# Designing a nanobody against a PspA/IM30 family protein

The surface this nanobody covers is mostly helical, with lysines and arginines lying beside hydrophobic side chains. It belongs to a bacterial PspA/IM30 family protein.

Target: MSDLDKMRKKVRKLQLRAAIAKMALQDLVEGLPGKWADIQEVAEKTQAVNAELDVAKRELASMKNLG

Starting nanobody: QVQLVETGGGLVQPGGSLRLSCTASGFIFSKNDMYWVRQAPGKGLEWLSEIDYDDSDTSYADSVKGRFTISRDNAKNTLYLQMNSLQPDDTAVYFCAKLPDEDLESEDVSLYWGQGTQVTVSS

Modelled complex:
């Protein structure tokens, strides 16, 4: 498959992981105050996956502009 | 319409093994990447594994790497998850999932998933 197609797949995989992280964060909020000790871990995971997704989206956009 | 049906869950002792199946219909299975996710009691949804449709490349969450193996049989429209060395913390409802057809610009992505299958790891 082309490098562009591989990058599109990477973006979609990260979209899935980001959606799941968002759902986990929403569930944490519904479990407060009891789940207060989980806040840092859940937030860090959510931030990390969304940062990866942002980078991948920028890389994909750059590849399209070179064509 | 997309349908995903998970089976193979059950009660197992720590250290045991189970193989989950996900039967797919309503879309071209062989053209779709597939995923396993789970939800433990009192916890949020957790991504576990993915398998690419074209080269069968696989990825795993650190929590299951080395213990779980994702595979697919395109002739049977079936996705599998082999789970070994199960621990009490693996107790959850397990779902197979797919993303909608390509929408790279959406800020919110909806998943298709089944009703899930319960896995319970207990002494």
């Amino acid at each position: 498959m082309s490098d562009l197609d591989k990058m599109r797949k990477k973006v979609r995989k990260l979209q899935l992981r980001a959606a799941i992280a968002k759902m986990a964060l929403q569930d944490l909020v519904e479990g407060l105050p009891g789940k207060w000790a989980d806040i840092q871990e859940v937030a860090e995971k959510t931030q990390a996956v969304n940062a990866e997704l942002d980078v991948a989206k920028r890389e994909l956009a750059s590849m399209k502009n070179l064509g | 319409q997309v349908q995903l049906v998970e089976t193979g869950g059950g009660l197992v002792q720590p250290g045991g093994s189970l193989r989950l199946s996900c039967t797919a219909s309503g879309f071209i299975f062989s053209k779709n990447d597939m995923y396993w996710v789970r939800q433990a009691p009192g916890k949020g949804l957790e991504w576990l594994s993915e398998i690419d449709y074209d080269d069968s490349d696989t990825s795993y969450a650190d929590s299951v790497k080395g213990r779980f193996t994702i595979s697919r049989d395109n002739a049977k429209n079936t996705l599998y998850l082999q789970m070994n060395s199960l621990q009490p913390d693996d107790t959850a409802v397990y779902f197979c999932a797919k993303l909608p057809d390509e929408d790279l610009e959406s800020e919110d992505v909806s998943l298709y998933w089944g009703q899930g299958t319960q896995v319970t790891v207990s002494s």

Nothing here is measured: structures and binding outcomes alike are computational predictions. Numbering runs sequentially along each chain, without an antibody scheme. Each trial modifies the best design so far, called the parent.

## Trial 1

Problem: Do Y to L at position 35, D to G at 52 and L to D at 104 together favour or disfavour binding?

Solution: Neither, by prediction, so the parent stays. In CDR1, position 35 still touches target L16. CDR2 loses its salt bridge from position 52 to target K13, and CDR3 residue 104 releases target R8, V11, R12 and Q15. These losses leave the tie unexplained.

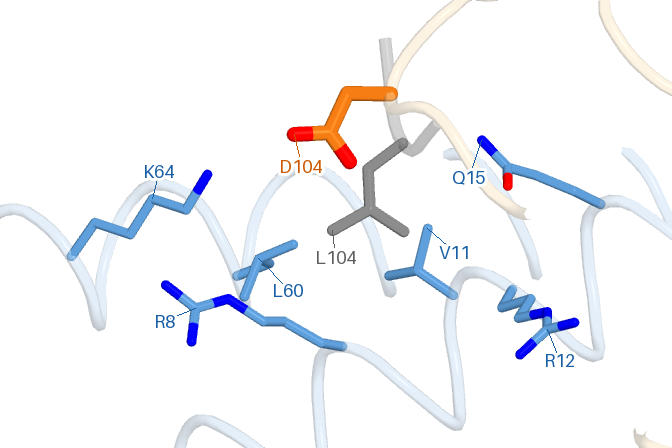
L to D at position 104, old side chain gray and new orange, with target R8, V11, R12, Q15, L60 and K64 in blue. Each close-up shows one of several predicted models, with close polar atoms joined by dashes; some don't hold up in repeat predictions, and the text doesn't count them.

## Trial 2

Problem: Which binds more strongly, the parent or the variant with D to E at position 54?

Solution: They look equivalent in the prediction, and the parent stays. The longer CDR2 acid trades a salt bridge with target K9 for contact with target M1.

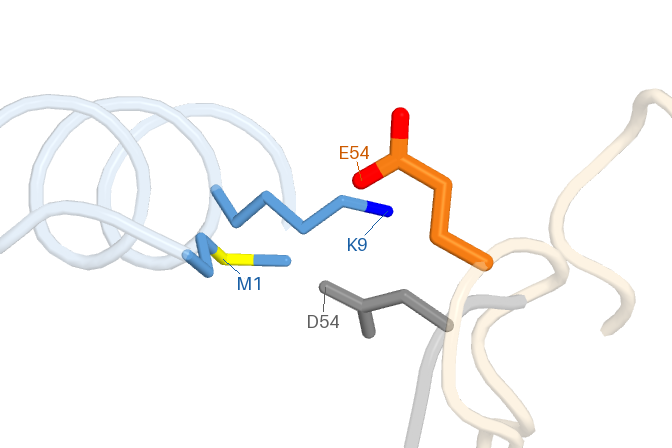
D to E at position 54, with target M1 and K9.

## Trial 3

Problem: Can a variant with D to Y at position 101 out-bind the parent?

Solution: Yes, it is predicted to, and it becomes the parent. The CDR3 aspartate only grazes target R12, and tyrosine finds no lasting partner. Neighbouring backbone hydrogen bonds to target R12 and Q15 disappear, so the contacts do not explain the gain.

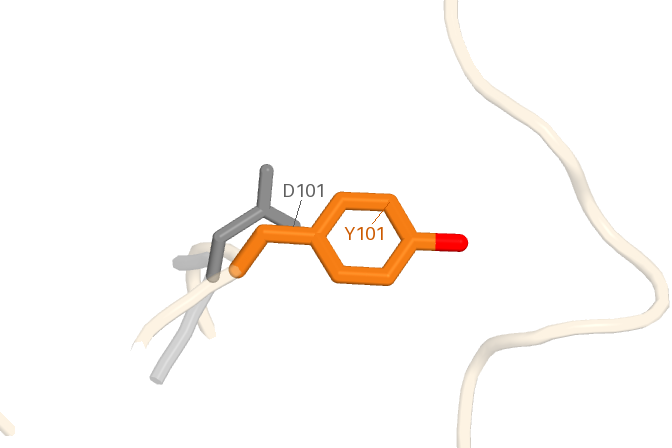
D to Y at position 101, with no target residue close enough to draw.

## Trial 4

Problem: How does D to Y at position 33 compare with the parent in affinity?

Solution: Its predicted affinity falls short. This CDR1 residue exchanges a salt bridge with target K9 for packing against target R12, and the binder shifts. An acid probably suits this basic patch better than a ring.

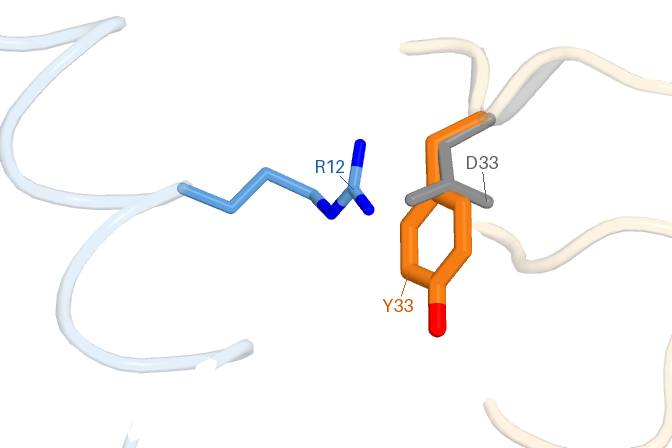
D to Y at position 33, with target R12.

## Trial 5

Problem: Does E to Y at position 50 favour or disfavour binding?

Solution: It disfavours modelled binding. The CDR2 glutamate rests against target K13, whereas tyrosine only brushes target K9 and R12. The binder shifts, and its framework K43 loses a salt bridge with target D38.

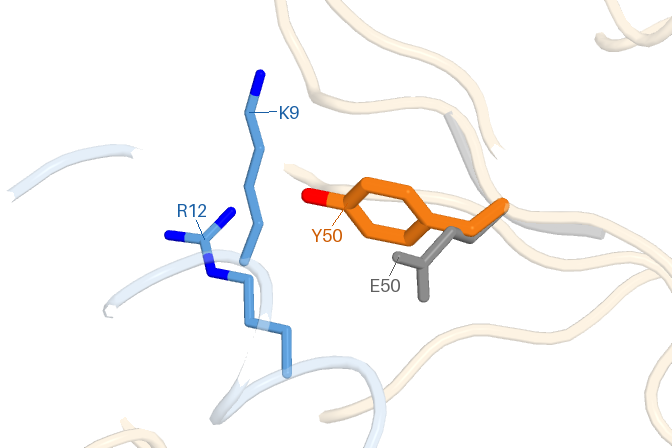
E to Y at position 50, with target K9 and R12.

## Trial 6

Problem: Rank Y to S at position 101 against the parent: which binds more strongly?

Solution: The variant is predicted to be far stronger and becomes the parent. Unlike tyrosine, serine makes a backbone hydrogen bond to target R12, and binder S106 gains a hydrogen bond to the same arginine. A small residue may let CDR3 settle around it.

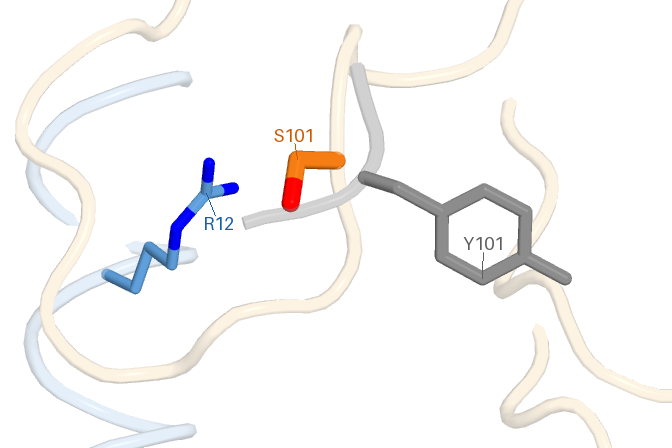
Y to S at position 101, with target R12.

## Trial 7

Problem: Can a variant with S to V at position 106 out-bind the parent?

Solution: No, its computed binding falls far short. Valine has no hydroxyl, and here this CDR3 position loses all hydrogen bonding to target R12, even through the backbone. That suggests the loop's fit is disturbed.

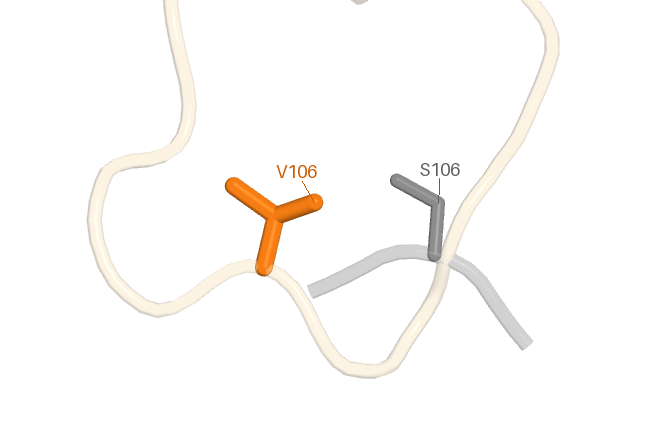
S to V at position 106, with no target residue close enough to draw.

## Trial 8

Problem: How does affinity compare after D to N at position 52?

Solution: It is predicted to fall far below the parent's. Aspartate forms salt bridges with target K9 and K13, while neutral asparagine scarcely reaches K9 and the binder shifts. Charge seems important in this parent, although the earlier combination containing glycine here tied without it.

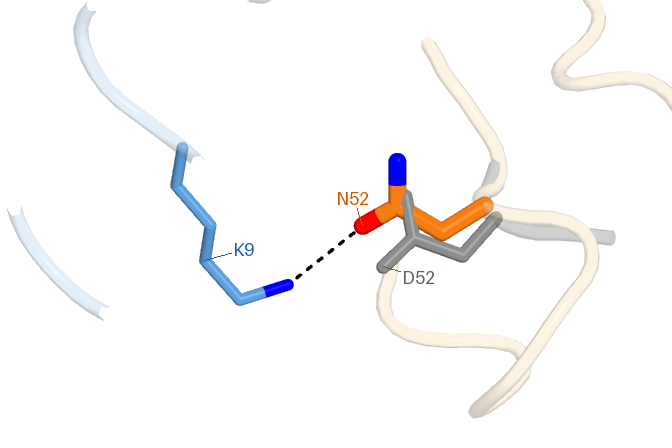
D to N at position 52, with target K9.

## Trial 9

Problem: Does D to N at position 108 help or hinder binding?

Solution: It greatly hinders predicted binding. This CDR3 residue gives up a backbone hydrogen bond to target R12 and bonds to target K22 instead. The negative charge may help hold the loop near the arginine.

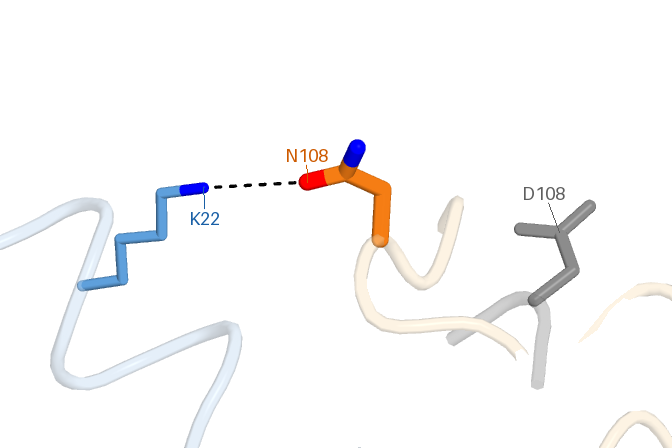
D to N at position 108, with target K22.

## Trial 10

Problem: Which binds more strongly, the parent or the variant with V to Y at position 109?

Solution: The parent, by a wide computed margin. The CDR3 valine sits against target Q15 and L16, whereas tyrosine reaches target A18, A19 and L53 as the binder shifts. The ring is perhaps too large for the original site.

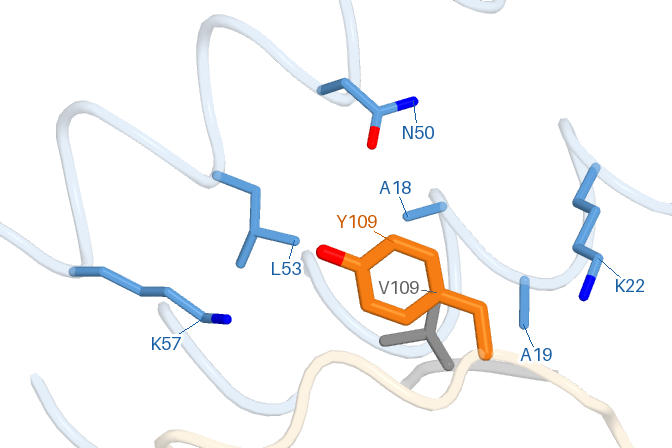
V to Y at position 109, with target residues including A18, A19 and L53.

## Trial 11

Problem: Can a variant with P to K at position 100, S to D at 101 and L to P at 104 out-bind the parent?

Solution: No, the prediction is a tie, and the parent stays. Position 100 still lacks a steady partner, 101 keeps its backbone bond to target R12, and 104 retains target R8 but leaves D5 and K9. A new salt bridge from binder E105 to target K64 may offset the losses.

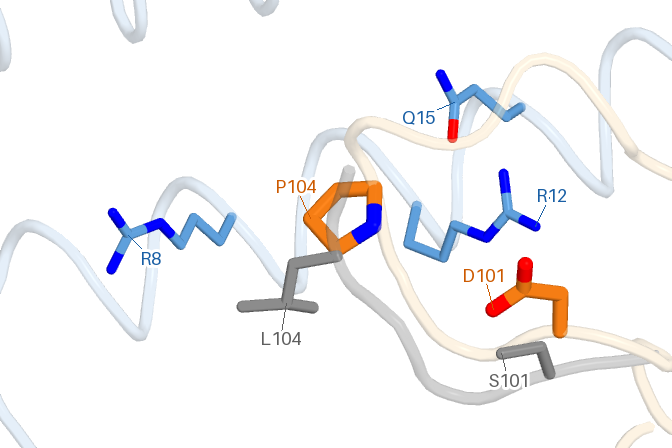
L to P at position 104 and S to D at 101, with target R8, R12 and Q15.

## Trial 12

Problem: How does E to Y at position 50 compare when made in the present parent?

Solution: Its modelled affinity falls far short. Glutamate here both packs against target K13 and pairs with its charge, while tyrosine merely skims target K9 and the binder shifts. The repeated loss suggests that the lysine prefers an acidic neighbour.

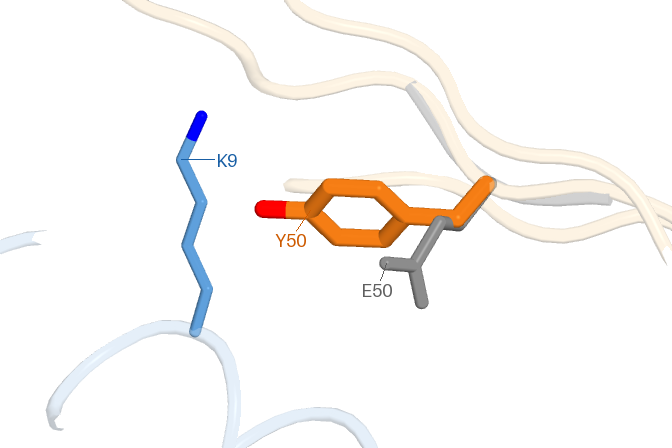
E to Y at position 50, with target K9.

## Trial 13

Problem: Does S to R at position 101 favour or disfavour binding?

Solution: It disfavours predicted binding. The backbone bond to target R12 survives, but binder S106 loses a hydrogen bond to that residue. A long, positive side chain may sit poorly beside another arginine.

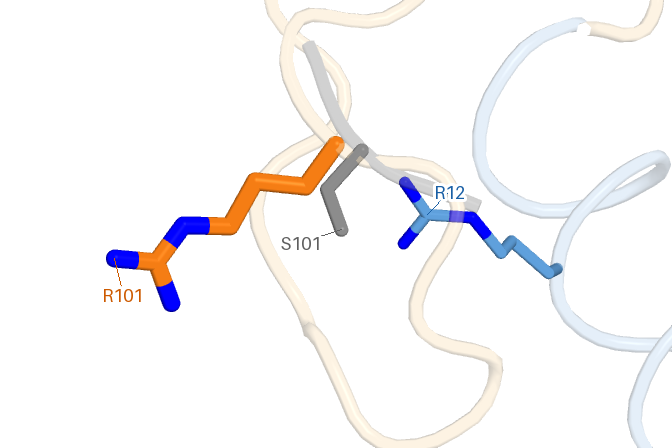
S to R at position 101, with target R12.

## Trial 14

Problem: Which is stronger, the parent or a variant with D to R at position 33, D to S at 52 and Y to V at 53?

Solution: The parent is predicted to bind far more strongly. Salt bridges to target K9 and K13 vanish, as does position 53's faint contact with K9. The binder docks differently, with its R33 near the like-charged target R12. Charge mismatch is plausible, but no single replacement can be blamed.

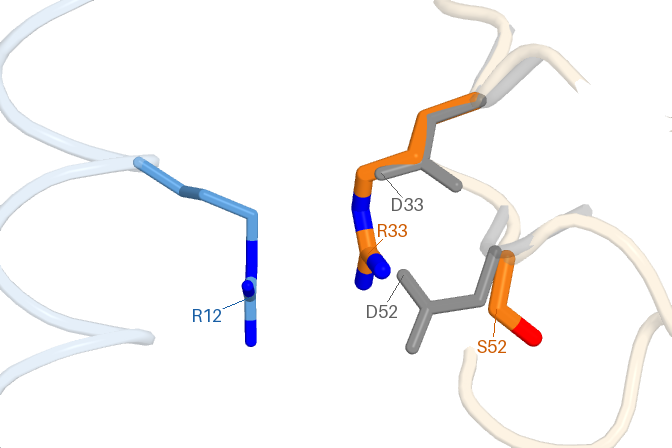
D to R at position 33 and D to S at 52, with target R12.

## Trial 15

Problem: Can a variant with L to W at position 111 out-bind the parent?

Solution: No, it is expected to fall short. This CDR3 tryptophan keeps target L16 and I20 and adds A19 and M23. However, binder D33 loses its salt bridge to target K13, and binder S106 a hydrogen bond to target R12, which may outweigh the broader packing.

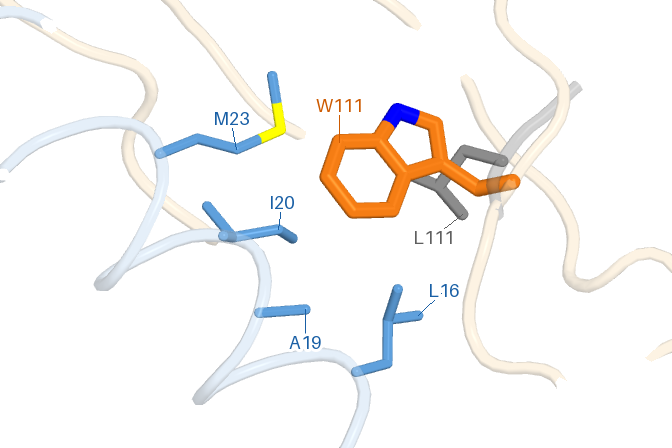
L to W at position 111, with target L16, A19, I20 and M23.

## Trial 16

Problem: How does affinity compare after E to D at position 102, L to P at 104 and S to V at 106?

Solution: The variant outperforms the parent in predicted affinity and replaces it. Position 102 now grazes target R12. Residue 104 moves from target D5, R8 and K9 to R8, V11 and R12, with a backbone hydrogen bond to Q15, while binder E105 pairs with target K64. Valine 106, costly alone, here keeps the backbone bond to target R12. The replacements seem to depend on one another, so none earns sole credit.

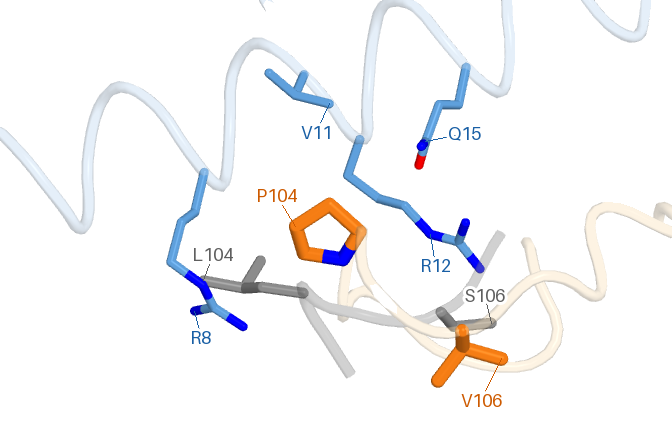
L to P at position 104 and S to V at 106, with target R8, V11, R12 and Q15.

## Trial 17

Problem: Do Y to P at position 35, D to H at 54 and D to E at 103 favour or disfavour binding?

Solution: They strongly disfavour computed binding. Position 35 keeps target L16 but loses K13, and 54 loses its light touch on target M1. Residue 103 preserves its salt bridge to target R8 and backbone bond to R12. Proline may distort its strand, though its effect is not isolated.

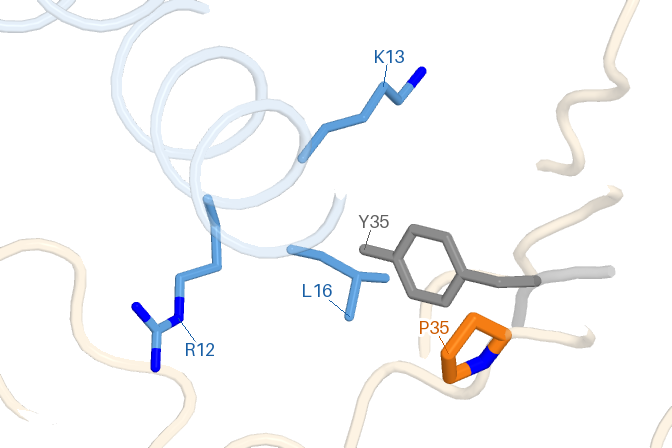
Y to P at position 35, with target R12, K13 and L16.

## Trial 18

Problem: Rank Y to D at position 35 against the parent: which binds more strongly?

Solution: The parent, by a large predicted margin. Aspartate touches target L16 but loses K13, and binder D33 loses its salt bridge with target K9. Since leucine here was part of a tie, this position may need hydrophobic bulk more than charge.

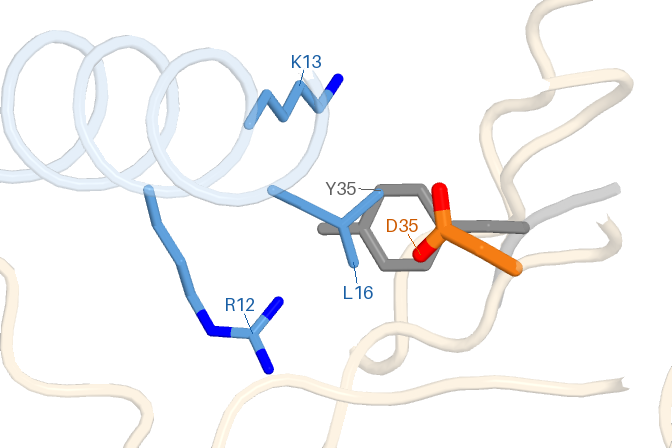
Y to D at position 35, with target R12, K13 and L16.

## What this target wants

The best design comes from trial 16 and is predicted to bind far better than the start, with a confidently modelled interface. It carries D to S at position 101, E to D at 102, L to P at 104 and S to V at 106, all in CDR3.

Final nanobody: QVQLVETGGGLVQPGGSLRLSCTASGFIFSKNDMYWVRQAPGKGLEWLSEIDYDDSDTSYADSVKGRFTISRDNAKNTLYLQMNSLQPDDTAVYFCAKLPSDDPEVEDVSLYWGQGTQVTVSS

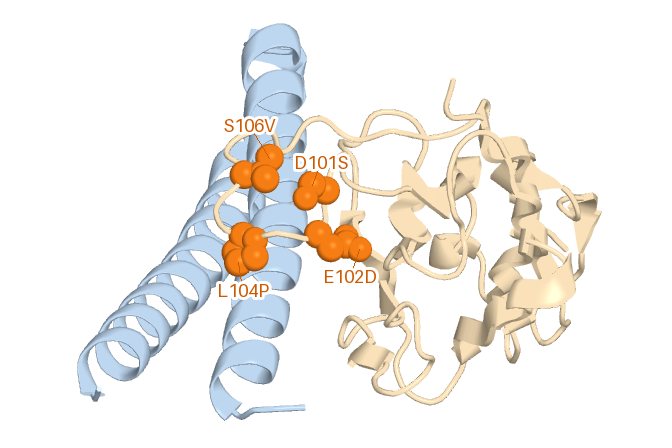
The final complex, target pale blue and binder pale orange, with side chains that differ from the start as orange spheres.

The predictions favour a CDR3 that holds target R12 through backbone hydrogen bonds from positions 101, 103, 106 and 108. Serine suits 101 and aspartate 108, while proline 104 and valine 106 are favoured in combination with aspartate 102. They also favour acids at binder 33, 50 and 52 facing target K9 and K13, and tyrosine at 35 against target K13 and L16.

Further along the helix, binder V37, L45, W47, V109, L111 and W113 cover hydrophobic target A19, I20 and M23. The predictions argue against larger aromatics at 109 and 111, removing the acids that face the lysines, or placing an acid at 35 or arginine at 101.